# Antibody variants against a bacterial HicB family protein

The site on this bacterial HicB family protein posed a mixed chemical problem. Aromatic and aliphatic side chains lay close to acidic and basic ones, so an antibody Fv had to cover nonpolar surface while accommodating charges of both signs. All structures and binding effects described here were predicted by a model, and none is an experimental finding.

Target sequence: MTYKGYTGRVEFDDEAMTFHGEVIGIRDVVTFQGKTVNELEKAFHDSVDDYLDMCKSRGEEPEKPFSGSSW

Starting Fv: VH: EVQLLESGGGLEQPGGSLRLSCVVSGFTFSKYDMNWVRQAPGKGLEWVAIILKNGDDTYHADSVKGRFTISRDDSKNTLFLQMNNLRAEDTAVYYCTTDINNPDLAGLVFWGQGTLVTVSS VL: DIVMTQSPLSLPVSPGEPASISCRSTQSPPGGLPMLVDWYLQKPGQSPQLLIYLISKRASGVPDRFSGSGSGTYFTLKISRVEAEDFGVYYCVQSTEYPYTFGQGTKLEIK

Predicted starting complex, target first:
């Protein structure tokens, strides 16, 4: 799944009975989860937004996965 | 002992309103998502709505969206369904049910006995 | 919306015989994710009761004569030997995404 240029890799964890995801292609660890695909997608969007807000509050430039390959 | 007790069903005319209640005991109500599921007489099960345990997120079936509103009061262990602008196709037994998502058990685990809603002109 | 289609809709069976019920979805979840499929039994005059969750896991107190299997868009509930308390209507349901959608039901009835 994708949001604001970020990609989330997702899987189902049958031990936790939940869908899990991780934003790939950045150094920071950004994870999310949800019991349905709907909640998982919302959690993904929220986690990306929180990451961007954190970067902004610290005065840091957010890392751009794959689009940052323009470097 | 887990108990889910629905109430508020009855006979109503098209365009009318009803409010269903489901009083829950025997588990920590605030920890679980809650659903309404209905069954028209002689028909199968139809999911109506869910309210998540945080109380902020709700989802409704398209057939009831804009007319029905699910809500909860965790201080009273009570689930609600406000039913406005009723139609004949809303005639059904309405069940409240607990949505559990634990490693050892998941799904619609606890069900009430249902309350009958009849909508007829 | 994901449509769940059950087959057969009526299944006459003698006690002691096996039974098999299928459930087919219109689509798979993205990214190779599994469909979250559960099975319920509704006995006459009763509320539904959970039998199987996550395709193949038996709920507490469900006898081991009940088994679930499947992947992709095709799922099966099997009863190895039907007993008197097994008669009623069986439903599959997907809870992968909203709306949750039930199959039409399969009535397991005495032959």
């Amino acid at each position: 799944m994708t949001y604001k240029g970020y990609t989330g890799r997702v899987e189902f964890d049958d031990e936790a009975m939940t869908f899990h995801g991780e934003v790939i292609g950045i150094r920071d660890v950004v994870t999310f989860q949800g019991k349905t695909v709907n909640e998982l997608e919302k959690a993904f969007h929220d986690s990306v937004d929180d990451y961007l807000d954190m970067c902004k509050s610290r005065g840091e430039e957010p890392e751009k996965p794959f689009s940052g390959s323009s470097w | 002992e887990v108990q889910l007790l629905e109430s508020g069903g009855g006979l109503e005319q098209p365009g009318g309103s009803l409010r269903l209640s489901c009083v829950v005991s025997g588990f920590t109500f605030s920890k679980y998502d809650m659903n309404w599921v209905r069954q028209a007489p002689g028909k199968g099960l139809e999911w109506v709505a869910i309210i998540l345990k945080n109380g902020d997120d709700t989802y409704h079936a398209d057939s009831v969206k804009g007319r029905f509103t699910i809500s909860r009061d965790d201080s009273k262990n009570t689930l609600f369904l406000q039913m406005n602008n009723l139609r004949a196709e809303d005639t059904a037994v309405y069940y409240c049910t607990t949505d559990i998502n634990n490693p050892d058990l998941a799904g619609l685990v606890f069900w009430g006995q249902g309350t009958l809603v009849t909508v007829s002109s | 919306d994901i449509v769940m289609t059950q087959s057969p809709l009526s299944l006459p069976v003698s006690p002691g015989e096996p039974a098999s019920i299928s459930c087919r979805s219109t689509q798979s979840p993205p990214g190779g994710l599994p469909m979250l499929v559960d099975w319920y039994l509704q006995k006459p005059g009763q509320s539904p009761q959970l039998l199987i969750y996550l395709i193949s896991k038996r709920a507490s107190g469900v006898p081991d004569r009940f088994s679930g299997s499947g992947s992709g868009t095709y799922f099966t509930l099997k009863i190895s030997r039907v007993e008197a308390e097994d008669f009623g209507v069986y439903y599959c349901v997907q809870s992968t995404e909203y709306p949750y959608t039930f199959g039409q039901g399969t009535k397991l009835e005495i032959k």

Residues were numbered sequentially along each chain, not by an antibody scheme. Binder residues are marked VH or VL, and all others belong to the target. Each variant was built on the running best, initially the starting Fv, and compared with it.

## 1. VH Leu52→Asp and VL Tyr53→Val

VH Leu52, in CDR-H2, had packed against target Glu39, while the framework residue VL Tyr53 had only grazed target Met17. The variant came out behind in the prediction and was dropped.

No reliable binding arrangement emerged. An aspartate beside Glu39 would be expected to repel it, although the smaller framework side chain may also have contributed.

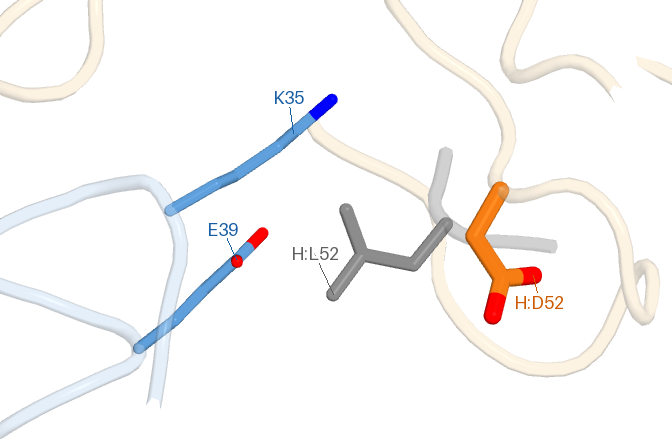
VH Leu52→Asp is shown with target Lys35 and Glu39, with the old side chain gray, the new one orange and target residues blue, as in all close-ups. In every panel, a dashed line is a polar contact in that particular model; only those that persist from model to model count as bonds in the text.

## 2. VH Asp33→Gln and VL Leu36→Asn

VH Asp33, in CDR-H1, had formed a salt bridge with target Lys35 while lying near the like-charged Glu39. VL Leu36, in CDR-L1, had rested on target Phe12 and Phe19. The prediction put this variant far behind, and the starting Fv was retained.

The model could not place the variant with confidence. Neutralizing the lysine's partner and setting a polar amide against aromatic rings were both plausible costs.

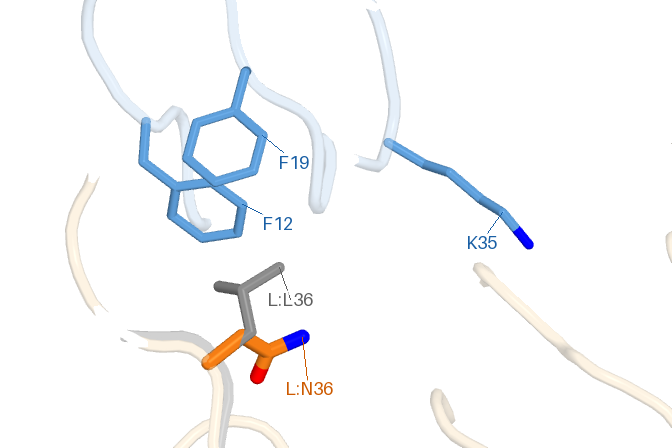
VL Leu36→Asn is overlaid on the earlier design's pose, with target Phe12, Phe19 and Lys35.

## 3. VL Pro34→Arg and VL Thr96→Ile

VL Pro34, in CDR-L1, had lain against target Phe12. VL Thr96, in CDR-L3, had made a backbone-to-backbone hydrogen bond with target Val37. The pair fell behind in the prediction and was not kept.

Its pose was uncertain. Arginine may have loosened a loop that proline had stiffened, or the bulkier isoleucine may have crowded the close approach to Val37.

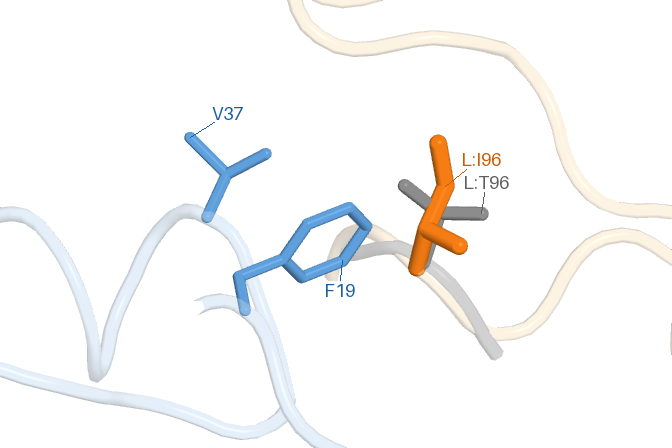
VL Thr96→Ile is shown with target Phe19 and Val37.

## 4. VH Asp99→Gln and VL Leu33→Met

VH Asp99, in CDR-H3, had also been salt-bridged to target Lys35. VL Leu33, in CDR-L1, had packed on target Val10, Glu11 and Phe19. This variant came out far behind in the prediction and was discarded.

No dependable complex was obtained. Methionine preserved nonpolar character, which made the lost charge the likelier cause, but a poorer fit of its flexible side chain could not be excluded.

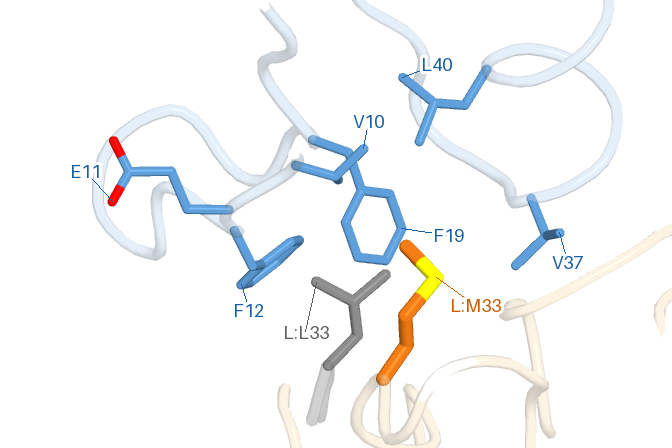
VL Leu33→Met is shown with target Val10, Glu11, Phe12, Phe19, Val37 and Leu40.

## 5. VH Leu52→Tyr and VH Asn102→Asp

VH Leu52 had contacted target Glu39, and VH Asn102, in CDR-H3, had brushed target Met17. With both replaced, the Fv finished far behind in the prediction, so the running best stood.

The new contacts could not be established. A rigid ring may have fitted poorly beside Glu39, and the added carboxylate may have been unfavorable near the acidic loop preceding Met17.

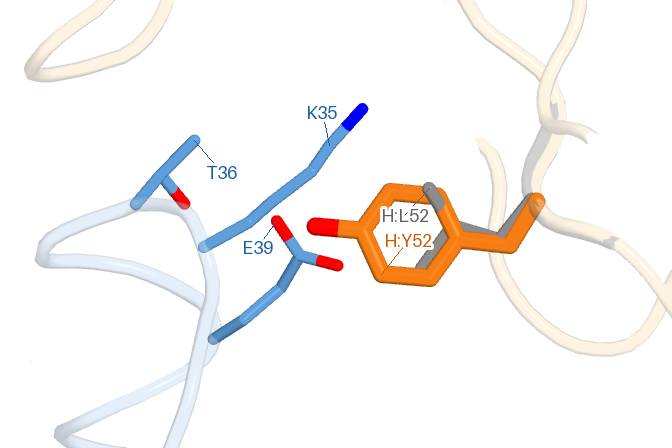
VH Leu52→Tyr is superimposed on the earlier design's pose, with target Lys35, Thr36 and Glu39.

## 6. VH Asp33→Lys and VH Pro103→Asp

VH Asp33 had paired with target Lys35, near Glu39. VH Pro103, in CDR-H3, had made slight contact with target Glu15 and Met17. The variant trailed in the prediction and was set aside.

Its position on the target remained unresolved. Either substitution could have introduced repulsion, with lysine facing Lys35 and aspartate approaching Glu15.

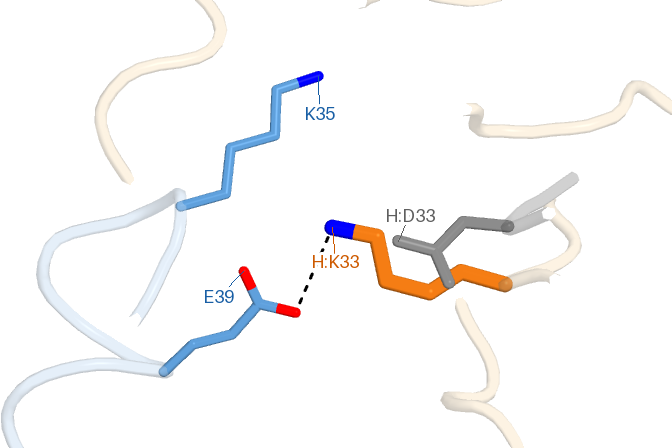
VH Asp33→Lys is shown with target Lys35 and Glu39.

## 7. VL Lys57→Tyr

VL Lys57, in CDR-L2, had only skimmed target Asp14 and Met17. The variant came out about level in the prediction and was not adopted.

The tyrosine packed on Asp14 and hydrogen-bonded to it. Elsewhere, VH Pro103 settled against target Ala16, and VH Asn101 gained packing on target Lys35 but lost its hydrogen bond to the Met17 backbone. These gains and losses may have canceled.

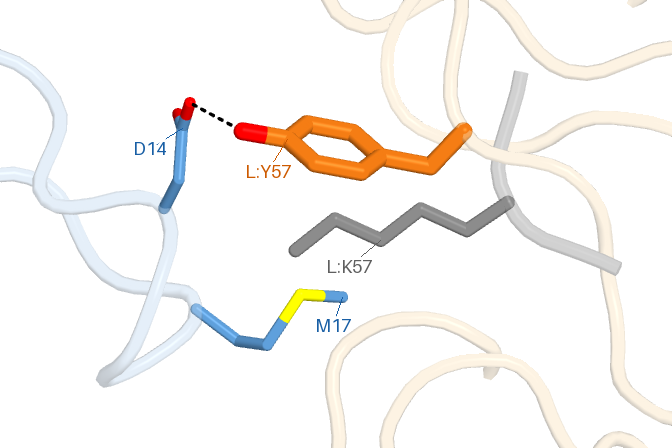
VL Lys57→Tyr is shown with target Asp14 and Met17.

## 8. VH Tyr59→Trp

VH Tyr59, in CDR-H2, had made no persistent contact with the target. The variant came out ahead in the prediction and became the running best.

The tryptophan packed on Asn38 and Glu39 in the target helix, probably because its larger ring reached surface that tyrosine had not. VH Asp57 gained packing and a salt bridge with target Lys42, and VH Asn101 packed on target Lys35. The salt bridge from VH Asp99 to Lys35 was lost, a cost the gains apparently outweighed.

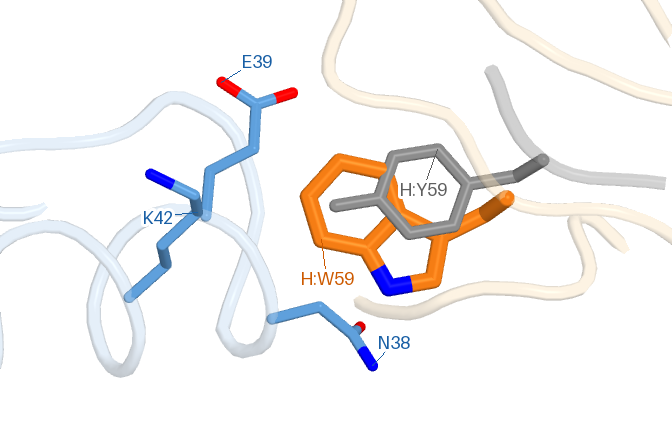
VH Tyr59→Trp is shown with target Asn38, Glu39 and Lys42.

## 9. VH Leu105→Gln and VL Gly31→Asp

Neither VH Leu105, in CDR-H3, nor VL Gly31, in CDR-L1, had touched the target consistently. The prediction placed the variant ahead, and both substitutions were carried forward.

VL Asp31 packed on target Val10, whereas VH Gln105 still made no lasting contact. The salt bridge from VH Asp99 to target Lys35 returned, and VL Tyr100 hydrogen-bonded to that lysine. The gain could have come from the added packing or from indirect adjustment of the loops, and it could not be assigned to either substitution.

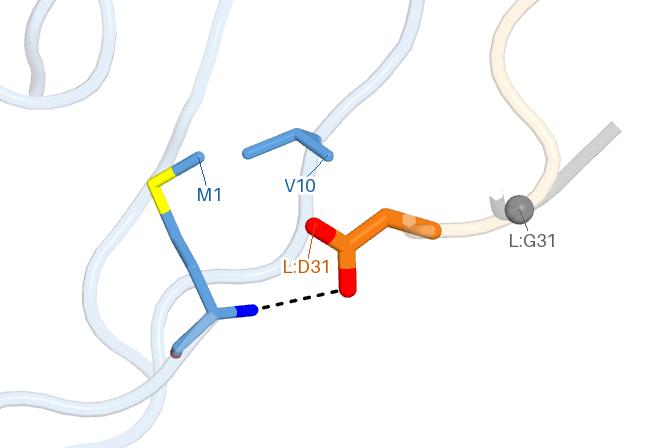
VL Gly31→Asp is shown with target Met1 and Val10.

## 10. VH Asp33→Glu and VL Tyr98→Ser

VH Asp33 had packed on target Lys35 and formed a salt bridge with it, still near Glu39. VL Tyr98, in CDR-L3, had covered target Thr36 and Asn38 and hydrogen-bonded to Lys35, Glu39 and, through its backbone, Asn38. The variant landed far behind in the prediction and was rejected.

The model settled on no trustworthy pose. Serine was too small to replace the ring's packing, and glutamate, despite keeping the charge, may have been too long for the salt bridge geometry.

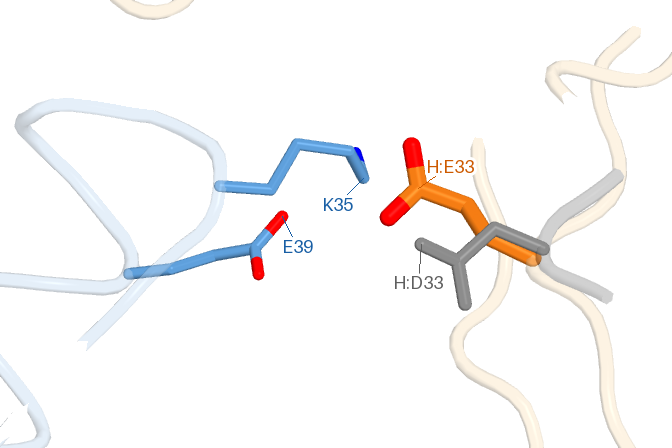
VH Asp33→Glu is laid over the earlier design's pose, with target Lys35 and Glu39.

## 11. VH Asp99→Pro and VL Tyr98→Gly

VH Asp99 had supplied packing and a salt bridge to target Lys35, and VL Tyr98 had engaged the stretch comprising Lys35, Thr36, Asn38 and Glu39. This combination also came out far behind in the prediction, leaving variant 9 as the running best.

No convincing complex resulted. The substitutions removed a charge and an aromatic ring from the same region, and both proline and glycine could have altered loop conformation.

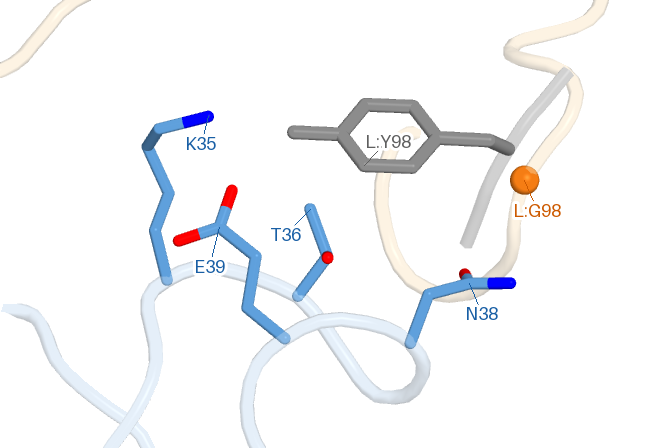
VL Tyr98→Gly is overlaid on the earlier design's pose, with target Lys35, Thr36, Asn38 and Glu39.

## 12. VH Leu52→Arg and VL Glu97→Tyr

VH Leu52 had packed on target Glu39, and VL Glu97, in CDR-L3, had lightly touched target Thr36, Val37 and Asn38. Together the substitutions moved the Fv ahead in the prediction, making it the new running best.

VH Arg52 formed a salt bridge with Glu39 and packed along target Lys35, while VL Tyr97 and VL Thr96 packed on Val37. VH Ile50 gained packing on Lys35, and VH Asn101 hydrogen-bonded to it. The unfavorable approach of VH Asp33 to Glu39 disappeared, as did the contacts of VH Asp57 with target Lys42.

Arginine offered a complementary charge that leucine, aspartate and tyrosine had lacked, and the new tyrosine suited the nonpolar valine. Either or both could have produced the gain.

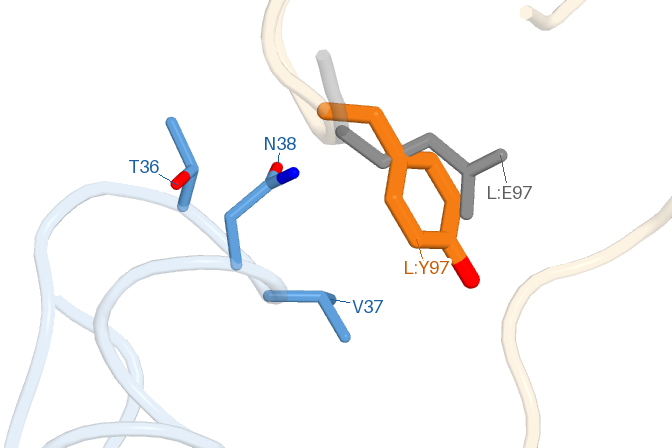
VL Glu97→Tyr is shown with target Thr36, Val37 and Asn38.

## 13. VL Thr96→Gln

VL Thr96 had packed on target Val37 and shared a backbone hydrogen bond with it. This single substitution left the variant far behind in the prediction, and threonine was retained.

Glutamine kept both interactions and also reached target Phe19, while VH Ile50 lost its packing on target Lys35. These contacts did not explain so large a drop. Burying an amide among nonpolar residues may have been costly, and the earlier isoleucine variant was also consistent with limited room here.

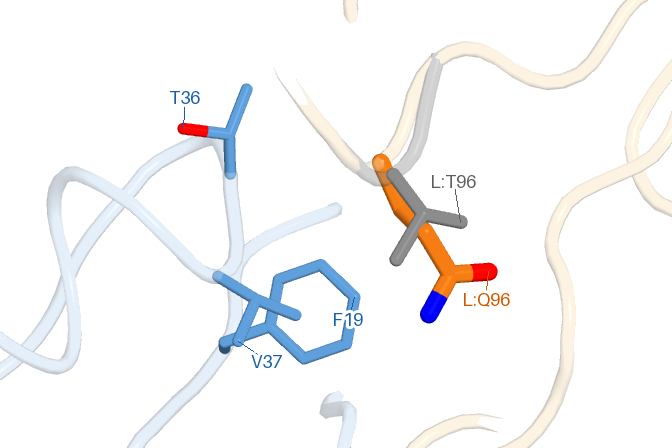
VL Thr96→Gln is shown with target Phe19, Thr36 and Val37.

## 14. VL Tyr98→Glu and VL Tyr100→Val

VL Tyr98 had packed on target Thr36, Asn38 and Glu39, hydrogen-bonding to Glu39 and, through its backbone, to Asn38. VL Tyr100, also in CDR-L3, had only marginally contacted target Lys35 and Thr36. The variant came out behind in the prediction and was not pursued.

VL Glu98 kept the Thr36 and Asn38 contacts and added a hydrogen bond to Thr36, but placed a negative charge near Glu39. VL Val100 made no stable contact. VH Asp33 and VH Ile50 lost packing on Lys35, and VH Trp59 lost it on Asn38. Repulsion and looser packing probably outweighed a new salt bridge between VL Lys57 and target Asp14.

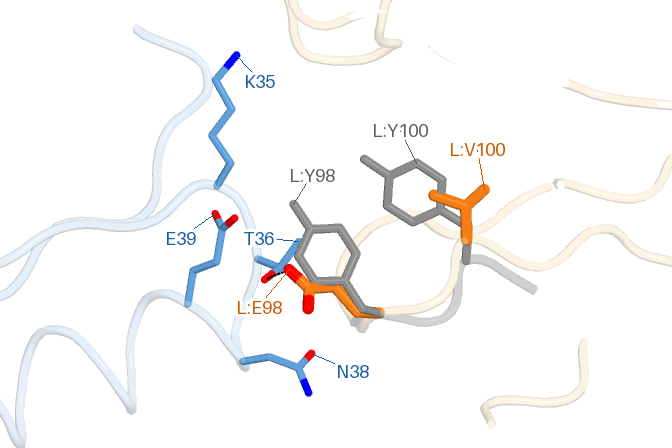
VL Tyr98→Glu and VL Tyr100→Val are shown with target Lys35, Thr36, Asn38 and Glu39.

## 15. VH Asp33→Arg

VH Asp33 had packed on target Lys35 and paired with its charge. The prediction ranked the variant far behind, and it was not kept.

Arginine still packed on Lys35 but could not form the salt bridge. VH Asp99 lost its own bridge to Lys35, VH Ile50 lost its packing there, and VH Trp59 no longer packed on target Asn38. A bulky cation beside the lysine apparently disrupted the surrounding network.

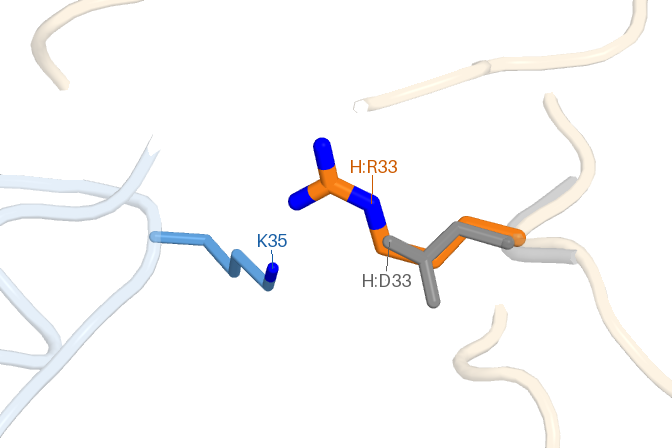
VH Asp33→Arg is shown with target Lys35.

## The final design and the target's preferences

Variant 12 was the overall best, far ahead of the starting Fv in the prediction and with a confidently modeled interface. It carried VH Leu52→Arg, VH Tyr59→Trp, VH Leu105→Gln, VL Gly31→Asp and VL Glu97→Tyr. In this complex, VL Asp31 also hydrogen-bonded to the backbone of target Met1.

Final Fv: VH: EVQLLESGGGLEQPGGSLRLSCVVSGFTFSKYDMNWVRQAPGKGLEWVAIIRKNGDDTWHADSVKGRFTISRDDSKNTLFLQMNNLRAEDTAVYYCTTDINNPDQAGLVFWGQGTLVTVSS VL: DIVMTQSPLSLPVSPGEPASISCRSTQSPPDGLPMLVDWYLQKPGQSPQLLIYLISKRASGVPDRFSGSGSGTYFTLKISRVEAEDFGVYYCVQSTYYPYTFGQGTKLEIK

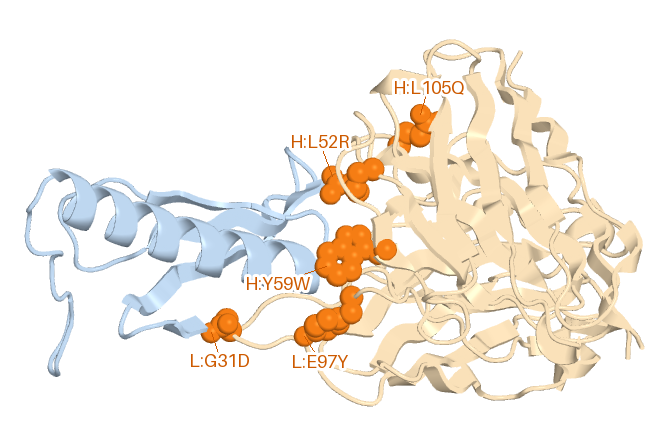
The whole final complex is shown with the target pale blue, the binder pale orange and side chains differing from the start as orange spheres.

The predictions favored a binder that surrounded target Lys35 with short acidic side chains, VH Asp33 and VH Asp99, supported by VH Ile50 and VH Asn101. The neighboring Glu39 was best served by a long cation, VH Arg52. Aromatic rings suited the start of the helix, with VH Trp59 over Asn38 and Glu39, VL Tyr97 on Val37, and VL Tyr98 across Thr36, Asn38 and Glu39. A compact VL Thr96 sat beside Val37, while the nonpolar VL Leu33, Pro34, Leu36 and Leu54 covered target Val10, Phe12, Met17 and Phe19.

The clearest predicted penalties, each seen in isolation, came from arginine at VH position 33 and glutamine at VL position 96. Paired substitutions gave less certain grounds for avoiding removal of either aspartate at Lys35, additional acids beside Glu39, loss of the VL Tyr98 ring, and polar side chains against the target phenylalanines.